# Side-chain substitutions in a nanobody against a DUF465 protein

A lone tryptophan marked the helical binding site on the target, a DUF465 domain-containing protein from Azospirillaceae. It shared that surface with aliphatic, acidic and basic side chains.

Target sequence: MSDKLRHVVERFPDLEEMIKQHSADNRFFRSLCEDYGEAVEILRGWEASNSGRRSKRTAACRALIADLEQEILLELQSRIDGV

Starting nanobody (VHH): EVQLVESGGGLVQAGGSLRLFCAASGFNLRFFALAWLRQAPGKRREWVADINSDGITKYADSVKDRFTISRDNAKNTVSLQMNSLKPEDTAIYFCARGLSHGDGISLRDPDDIHYWGQGTQVTVSS

The predicted pose of the binder on its target:
């Protein structure tokens, strides 16, 4: 069981069972969820940092997170539609 | 698992060309920035070029106009075309992936790189 699915489930709690099922069935979707969890942890690390690079790095992490969220939702919609 | 595997290195005469390839697996290339870095003997690792998820490229001044980075999302590969090679280009070349996206951040800072390949040797003889 991957802790990296935890972040995706926390973000989309109403979709938990579909996330777990699709992650088990689809390697690319599983990797998207794992990458999402990694990006969230990296974001939290930068948010806690006093580095002068914090602002630019958190912006980049948030942009990646938004792109991953969109792809995760598209994959789940495709599963609903049978495509 | 995320894997990056470099190939295409070798021995070449000064003025010659080589094309390096990085085969990526375990992630969807389209969401990430990828870079080439190099390390010559006795020197720190040097950023060479990167390409972001939007296809925007950046180059070190020392390689600009001689090297071209490109990506093929369908093949999940990134390549580095190296022309007009000089002995100073002799190094181990590494493919790297980072989570930077969108606003011009490059992978110059190794703290922004989370996965590395094993590297491929390029040797340019005079």

All structures and binding effects described here were computed, and none was measured. Residues were numbered sequentially along each chain, without an antibody numbering scheme. Each mutant carried substitutions in the binder and was compared with its parent, the best design up to that point, called the incumbent.

## R30→H and H101→M

Predicted affinity following R30→H and H101→M turned out about the same, so the starting design remained the incumbent. In CDR1, H30 gave up the salt bridge to target E71. In CDR3, M101 lay against target R57 and A60, where histidine had only grazed A60, while binder L99 and D112 lost some packing. Gains and losses may have cancelled.

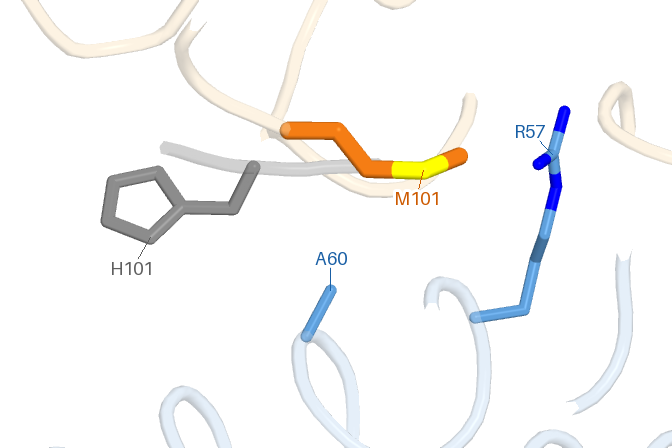
H101→M beside target R57 and A60, with the old binder laid onto the new pose, the old side chain gray, the new one orange and target residues blue. The close-ups each come from a single predicted structure, whose polar contacts are dashed; a bond that most other predictions lack is treated as absent in the text.

## L99→F and D103→G

Modeled together, L99→F and D103→G in CDR3 appeared to impair binding. L99 had nestled against target A39, I42 and L64, whereas D103 had only brushed target K56. The mutant could not be placed reliably, so a poor fit of the larger ring remained conjecture.

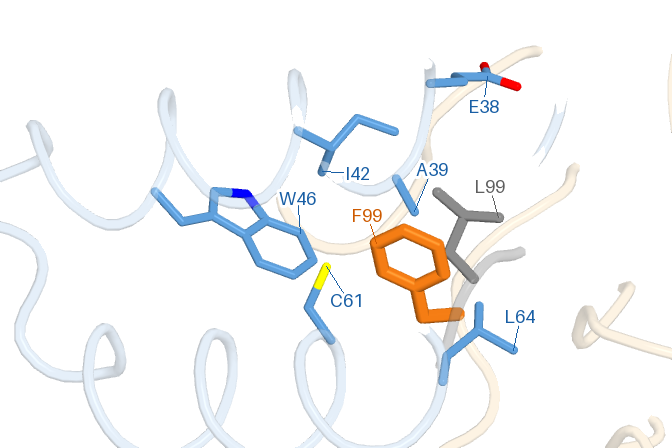
L99→F among target A39, I42, W46 and L64.

## R30→K and Y115→I

The R30→K, Y115→I mutant showed reduced predicted binding. R30 had paired with target E71, and Y115 in CDR3 had hydrogen-bonded to target E38. Lysine kept the charge with a shorter reach, and isoleucine lacked the hydroxyl. Either could have mattered, and no dependable structure emerged to distinguish them.

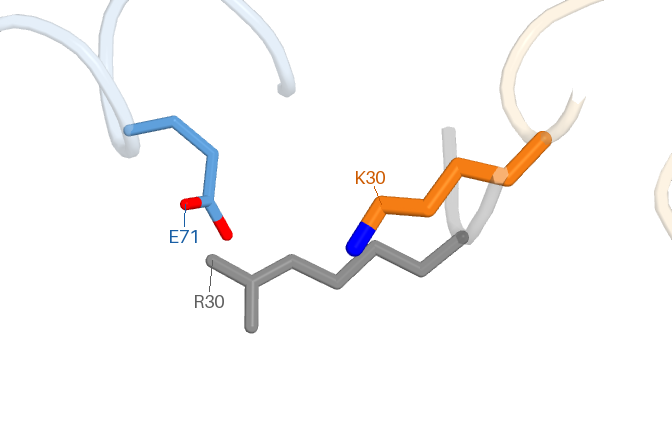
R30→K with target E71.

## F32→L and D103→Y

Introduced into this binder, F32→L and D103→Y were a large setback for predicted binding. They removed the CDR1 ring that had rested on target D35 and added a bulky one at the margin, near target K56. The binding geometry became uncertain, leaving the new contacts unknown.

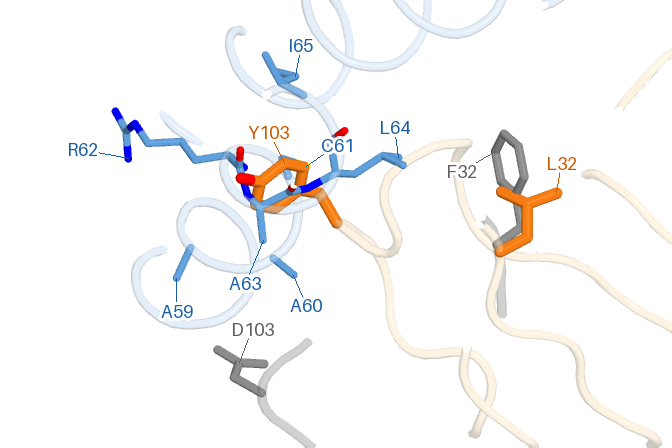
D103→Y and F32→L, with the mutant laid onto the earlier pose and target A59 through I65 drawn.

## L99→F and D109→T

With L99→F and D109→T included, the binder was expected to underperform the incumbent by a wide margin. Neutral threonine could not reproduce the salt bridge from D109, in CDR3, to target R53. That loss may have compounded the effect of a ring at the aliphatic patch, although no trustworthy complex was obtained.

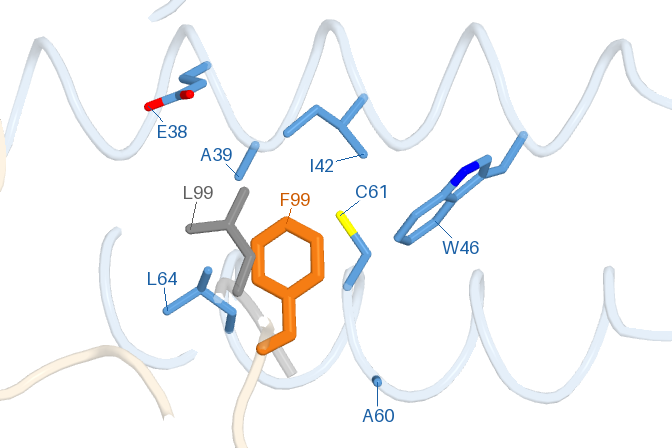
L99→F with target I42, W46, A60, C61 and L64.

## F31→K and H101→L

Computed affinity following F31→K and H101→L turned out lower. In CDR1, F31 had covered target L32, L68 and E71, whereas K31 touched L64 and formed a salt bridge with E71. L101 leaned on target R57 and A60, and binder D111 lost its bridge to target R53. The new ion pair perhaps failed to repay the loss of aromatic packing.

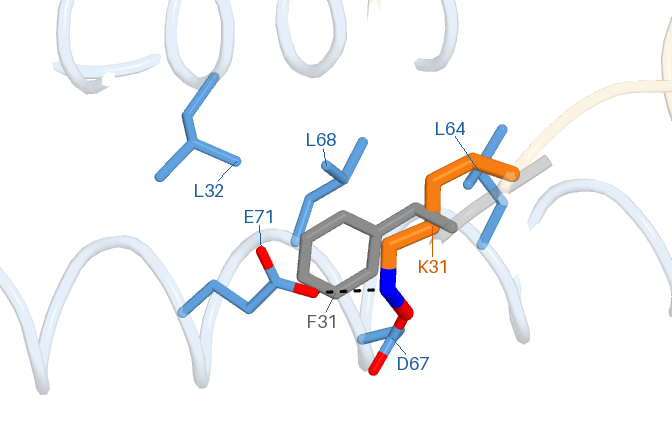
F31→K among target L32, L64, D67, L68 and E71.

## R30→N and L99→Y

What was modeled here was R30→N with L99→Y, and it appeared to impair binding severely. Asparagine removed the charge facing target E71, while tyrosine brought bulk and a hydroxyl to the position facing nonpolar A39, I42 and L64. Both were plausible liabilities, but the mutant's placement was unresolved.

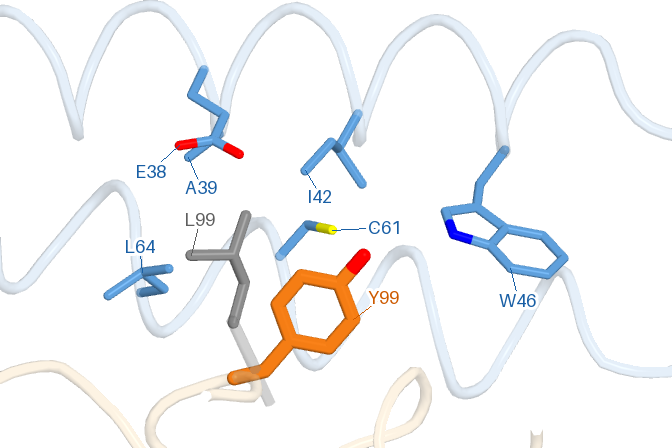
L99→Y, with the mutant laid onto the earlier pose, near target A39, I42, W46 and L64.

## N28→Q and H114→Q

The N28→Q, H114→Q mutant showed improved predicted binding and became the incumbent. In CDR1, N28 had made no lasting contact. Q28 packed against target F28 and S31, hydrogen-bonded to S31 and formed a backbone hydrogen bond with D35, presumably helped by its extra methylene. In CDR3, Q114 kept the histidine's contact with target I42.

Elsewhere, binder D109 gained packing on target R53 and a bridge to R57, while D111 lost its bridge and L99 and I105 shed some packing. Neither substitution was tested alone.

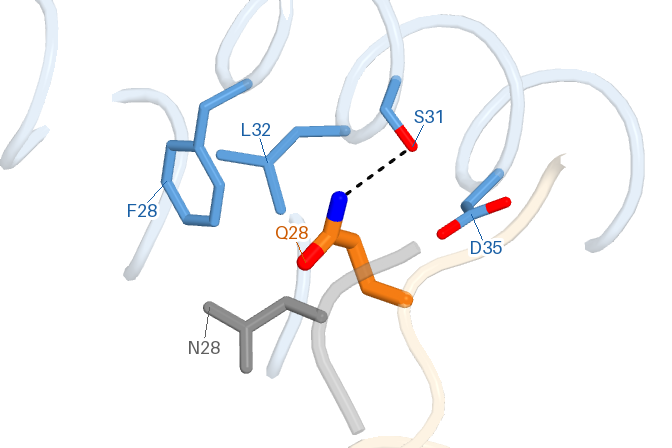
N28→Q beside target F28, S31, L32 and D35.

## D112→E and Y115→R

Introduced into the new incumbent, D112→E and Y115→R were a major setback for modeled binding. In CDR3, D112 had bridged target R53 and R57, and Y115 had both packed against and hydrogen-bonded to target E38. The replacements carried suitable charges yet gave no credible complex, suggesting that length and shape also mattered.

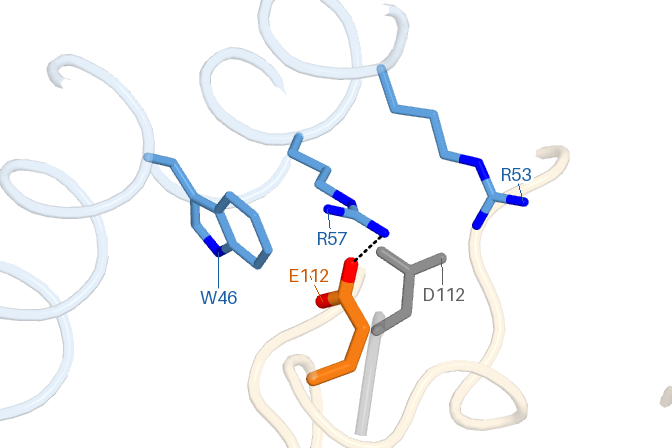
D112→E with target W46, R53 and R57.

## R97→I and L99→F

As long as it carried R97→I and L99→F, the binder was predicted to trail the incumbent. In CDR3, I97 lost the salt bridge to target E38. L99 had touched target I42 and C61, whereas F99 spread over E38, A39, I42, W46 and L64, and binder F31 withdrew from target L64 and D67. Broader packing apparently did not offset the losses, even with a new backbone hydrogen bond between binder H101 and target A60.

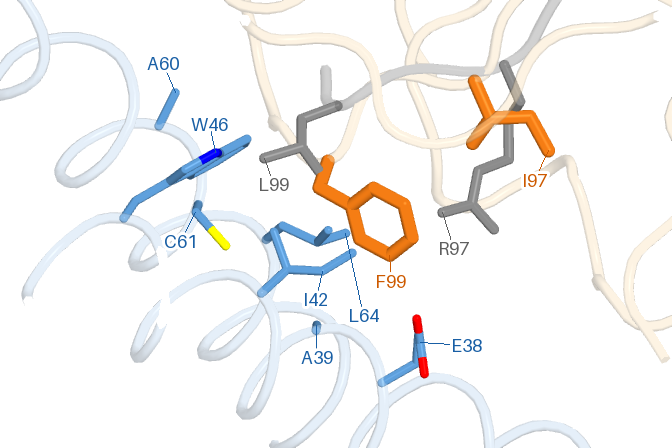
L99→F and R97→I near target E38, I42, W46 and L64.

## G26→R and D112→Y

Predicted affinity after G26→R and D112→Y was far lower. G26 in CDR1 had scarcely reached target D35, while D112 had engaged target R53 and R57. Losing that carboxylate was a plausible cost, as was losing glycine's flexibility, but the model settled on no clear arrangement.

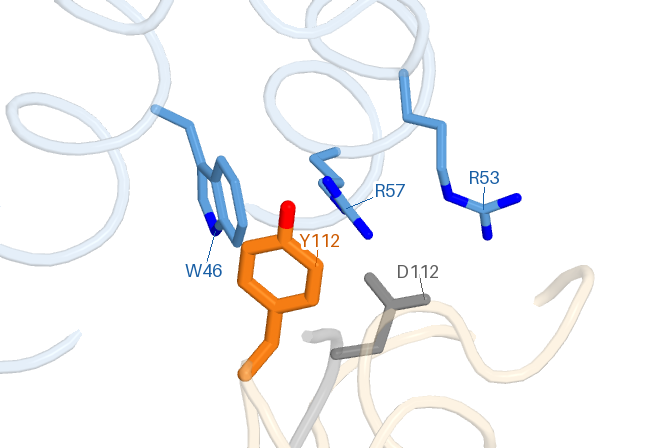
D112→Y, with the mutant laid onto the earlier pose, beside target W46, R53 and R57.

## D54→N and L99→I

When modeled, D54→N with L99→I appeared to enhance binding, and both were carried forward. I99 retained leucine's contacts with target I42 and C61 and added W46, A60 and L64. Binder I105 gained packing on target R53 as D109 disengaged from it. Position 54, in CDR2, had no stable contact before or after. The β-branched isoleucine may have fitted the nonpolar patch better, though an indirect contribution from N54 could not be excluded.

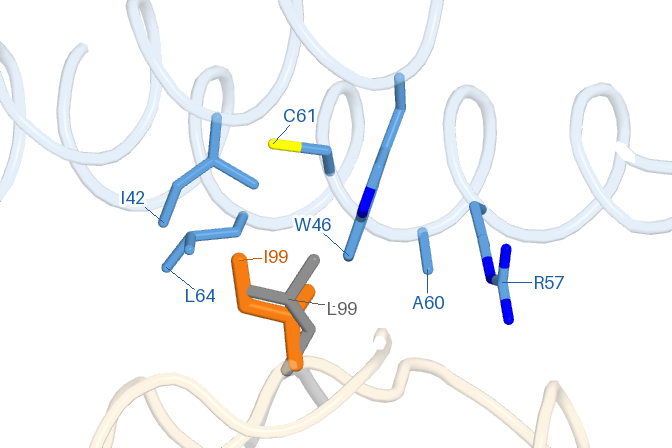
L99→I among target I42, W46, A60, C61 and L64.

## D112→G and Y115→L

The D112→G, Y115→L mutant showed greatly reduced binding in the prediction. It lacked both the carboxylate that had paired with target R53 and R57 and the phenol that had met target E38. Its orientation was indeterminate, consistent with the loss of polar anchors.

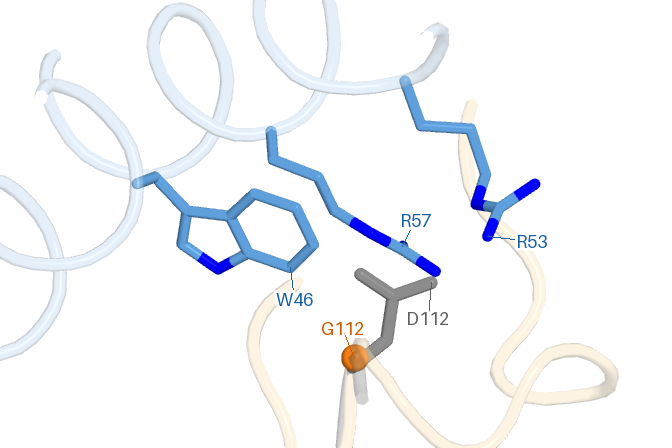
D112→G with target W46, R53 and R57.

## F27→Y and I99→T

Introduced together, F27→Y and I99→T were a severe setback for computed binding. F27 in CDR1 had only skimmed target S31 and D35. Threonine kept isoleucine's branching but was smaller and more polar, probably a poor match for the patch around target I42 and L64. No reliable structure was available to check this.

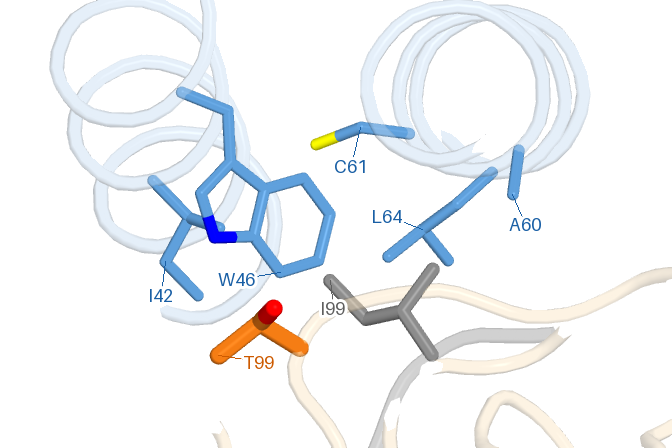
I99→T, with the mutant laid onto the earlier pose, among target I42, W46, A60, C61 and L64.

## L29→F and G102→S

With L29→F and G102→S included, the binder was predicted to outbind the incumbent, and it took that place. Neither position 29 in CDR1 nor 102 in CDR3 held a steady target contact before or after. Binder Q28 gained a hydrogen bond to the target F28 backbone and packing on L32 and D35, while F31 lost target L32 and I99 lost target C61 and L64. The loops may have shifted, but the contacts did not clearly explain the gain.

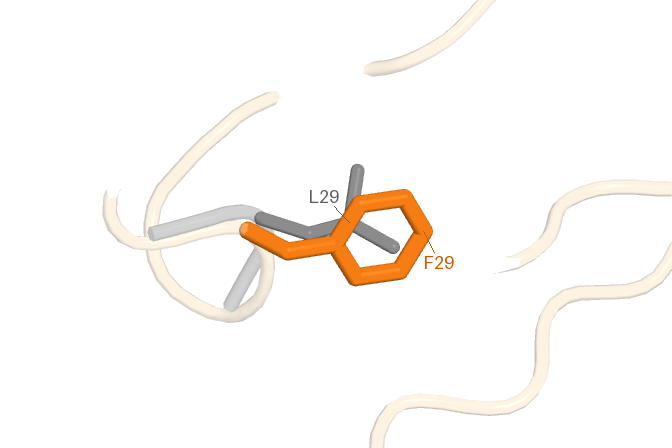
L29→F, with no target residue close enough to be drawn.

## D103→G and R108→E

Modeled affinity following D103→G and R108→E was essentially unchanged, and neither was retained. Both CDR3 positions stayed free of persistent target contacts, which may explain their tolerance of altered charge. Binder I99 regained target C61 and L64 without evident benefit.

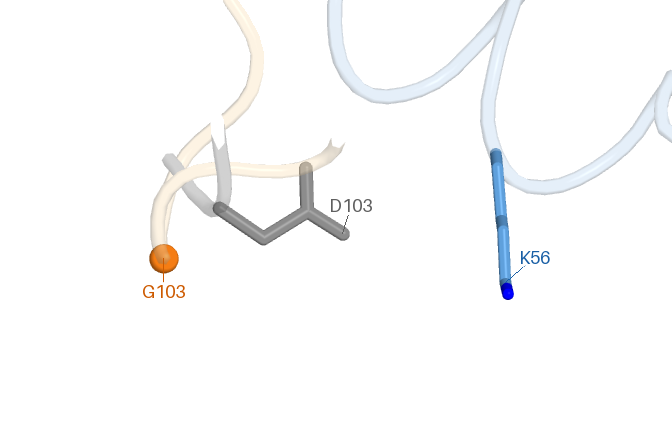
D103→G with target K56.

## R97→M and D103→E

The substitutions modeled in this case, R97→M and D103→E, appeared to impair binding sharply. Methionine could not replace the salt bridge from R97 to target E38, whereas D103 had no regular partner. The lost charge was the likelier cause, though the complex was too uncertain to inspect.

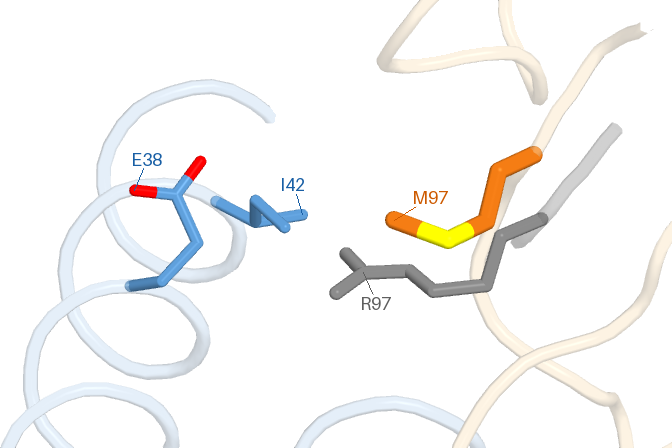
R97→M with target E38 and I42.

## The resulting design and the target's preferences

The best design overall was the L29→F, G102→S mutant, which also inherited N28→Q, H114→Q, D54→N and L99→I. Its predicted binding was far better than that of the starting nanobody, and its interface was modeled with confidence.

Final sequence: EVQLVESGGGLVQAGGSLRLFCAASGFQFRFFALAWLRQAPGKRREWVADINSNGITKYADSVKDRFTISRDNAKNTVSLQMNSLKPEDTAIYFCARGISHSDGISLRDPDDIQYWGQGTQVTVSS

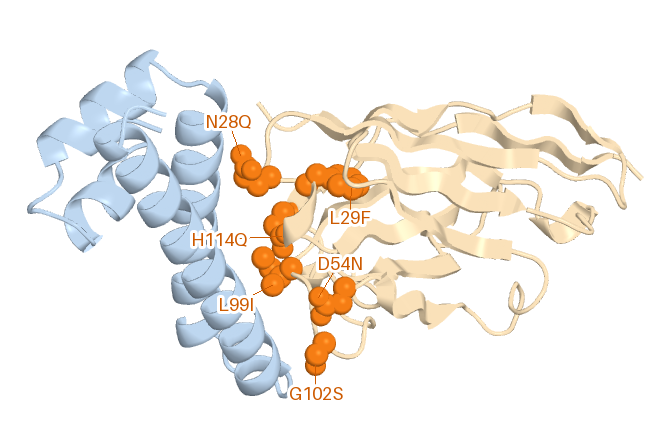
The whole final complex, with the target pale blue, the binder pale orange and side chains that differ from the start as orange spheres.

The predictions favored nonpolar packing flanked by matched charges. In CDR3, this meant isoleucine at 99 against target I42 and A60, arginine at 97 and tyrosine at 115 for target E38, and aspartates at 109 and 112 for the basic patch of target R53 and R57. Binder H101 and Q114 added packing. In CDR1, it meant glutamine at 28 hydrogen-bonding along the target helix from F28 to D35, and phenylalanines at 31 and 32 around target L64. Binder R30 paired with target E71, although one mutant lost that bridge at no net predicted cost.

The predictions disfavored mutants with an aromatic residue or threonine at 99, a neutral residue at 97 or 109, lysine at 31, leucine at 32, or any tested replacement of D112 or Y115. Because substitutions always came in pairs, these preferences remained inferences, best supported at 97, 99, 112 and 115, where different mutants agreed.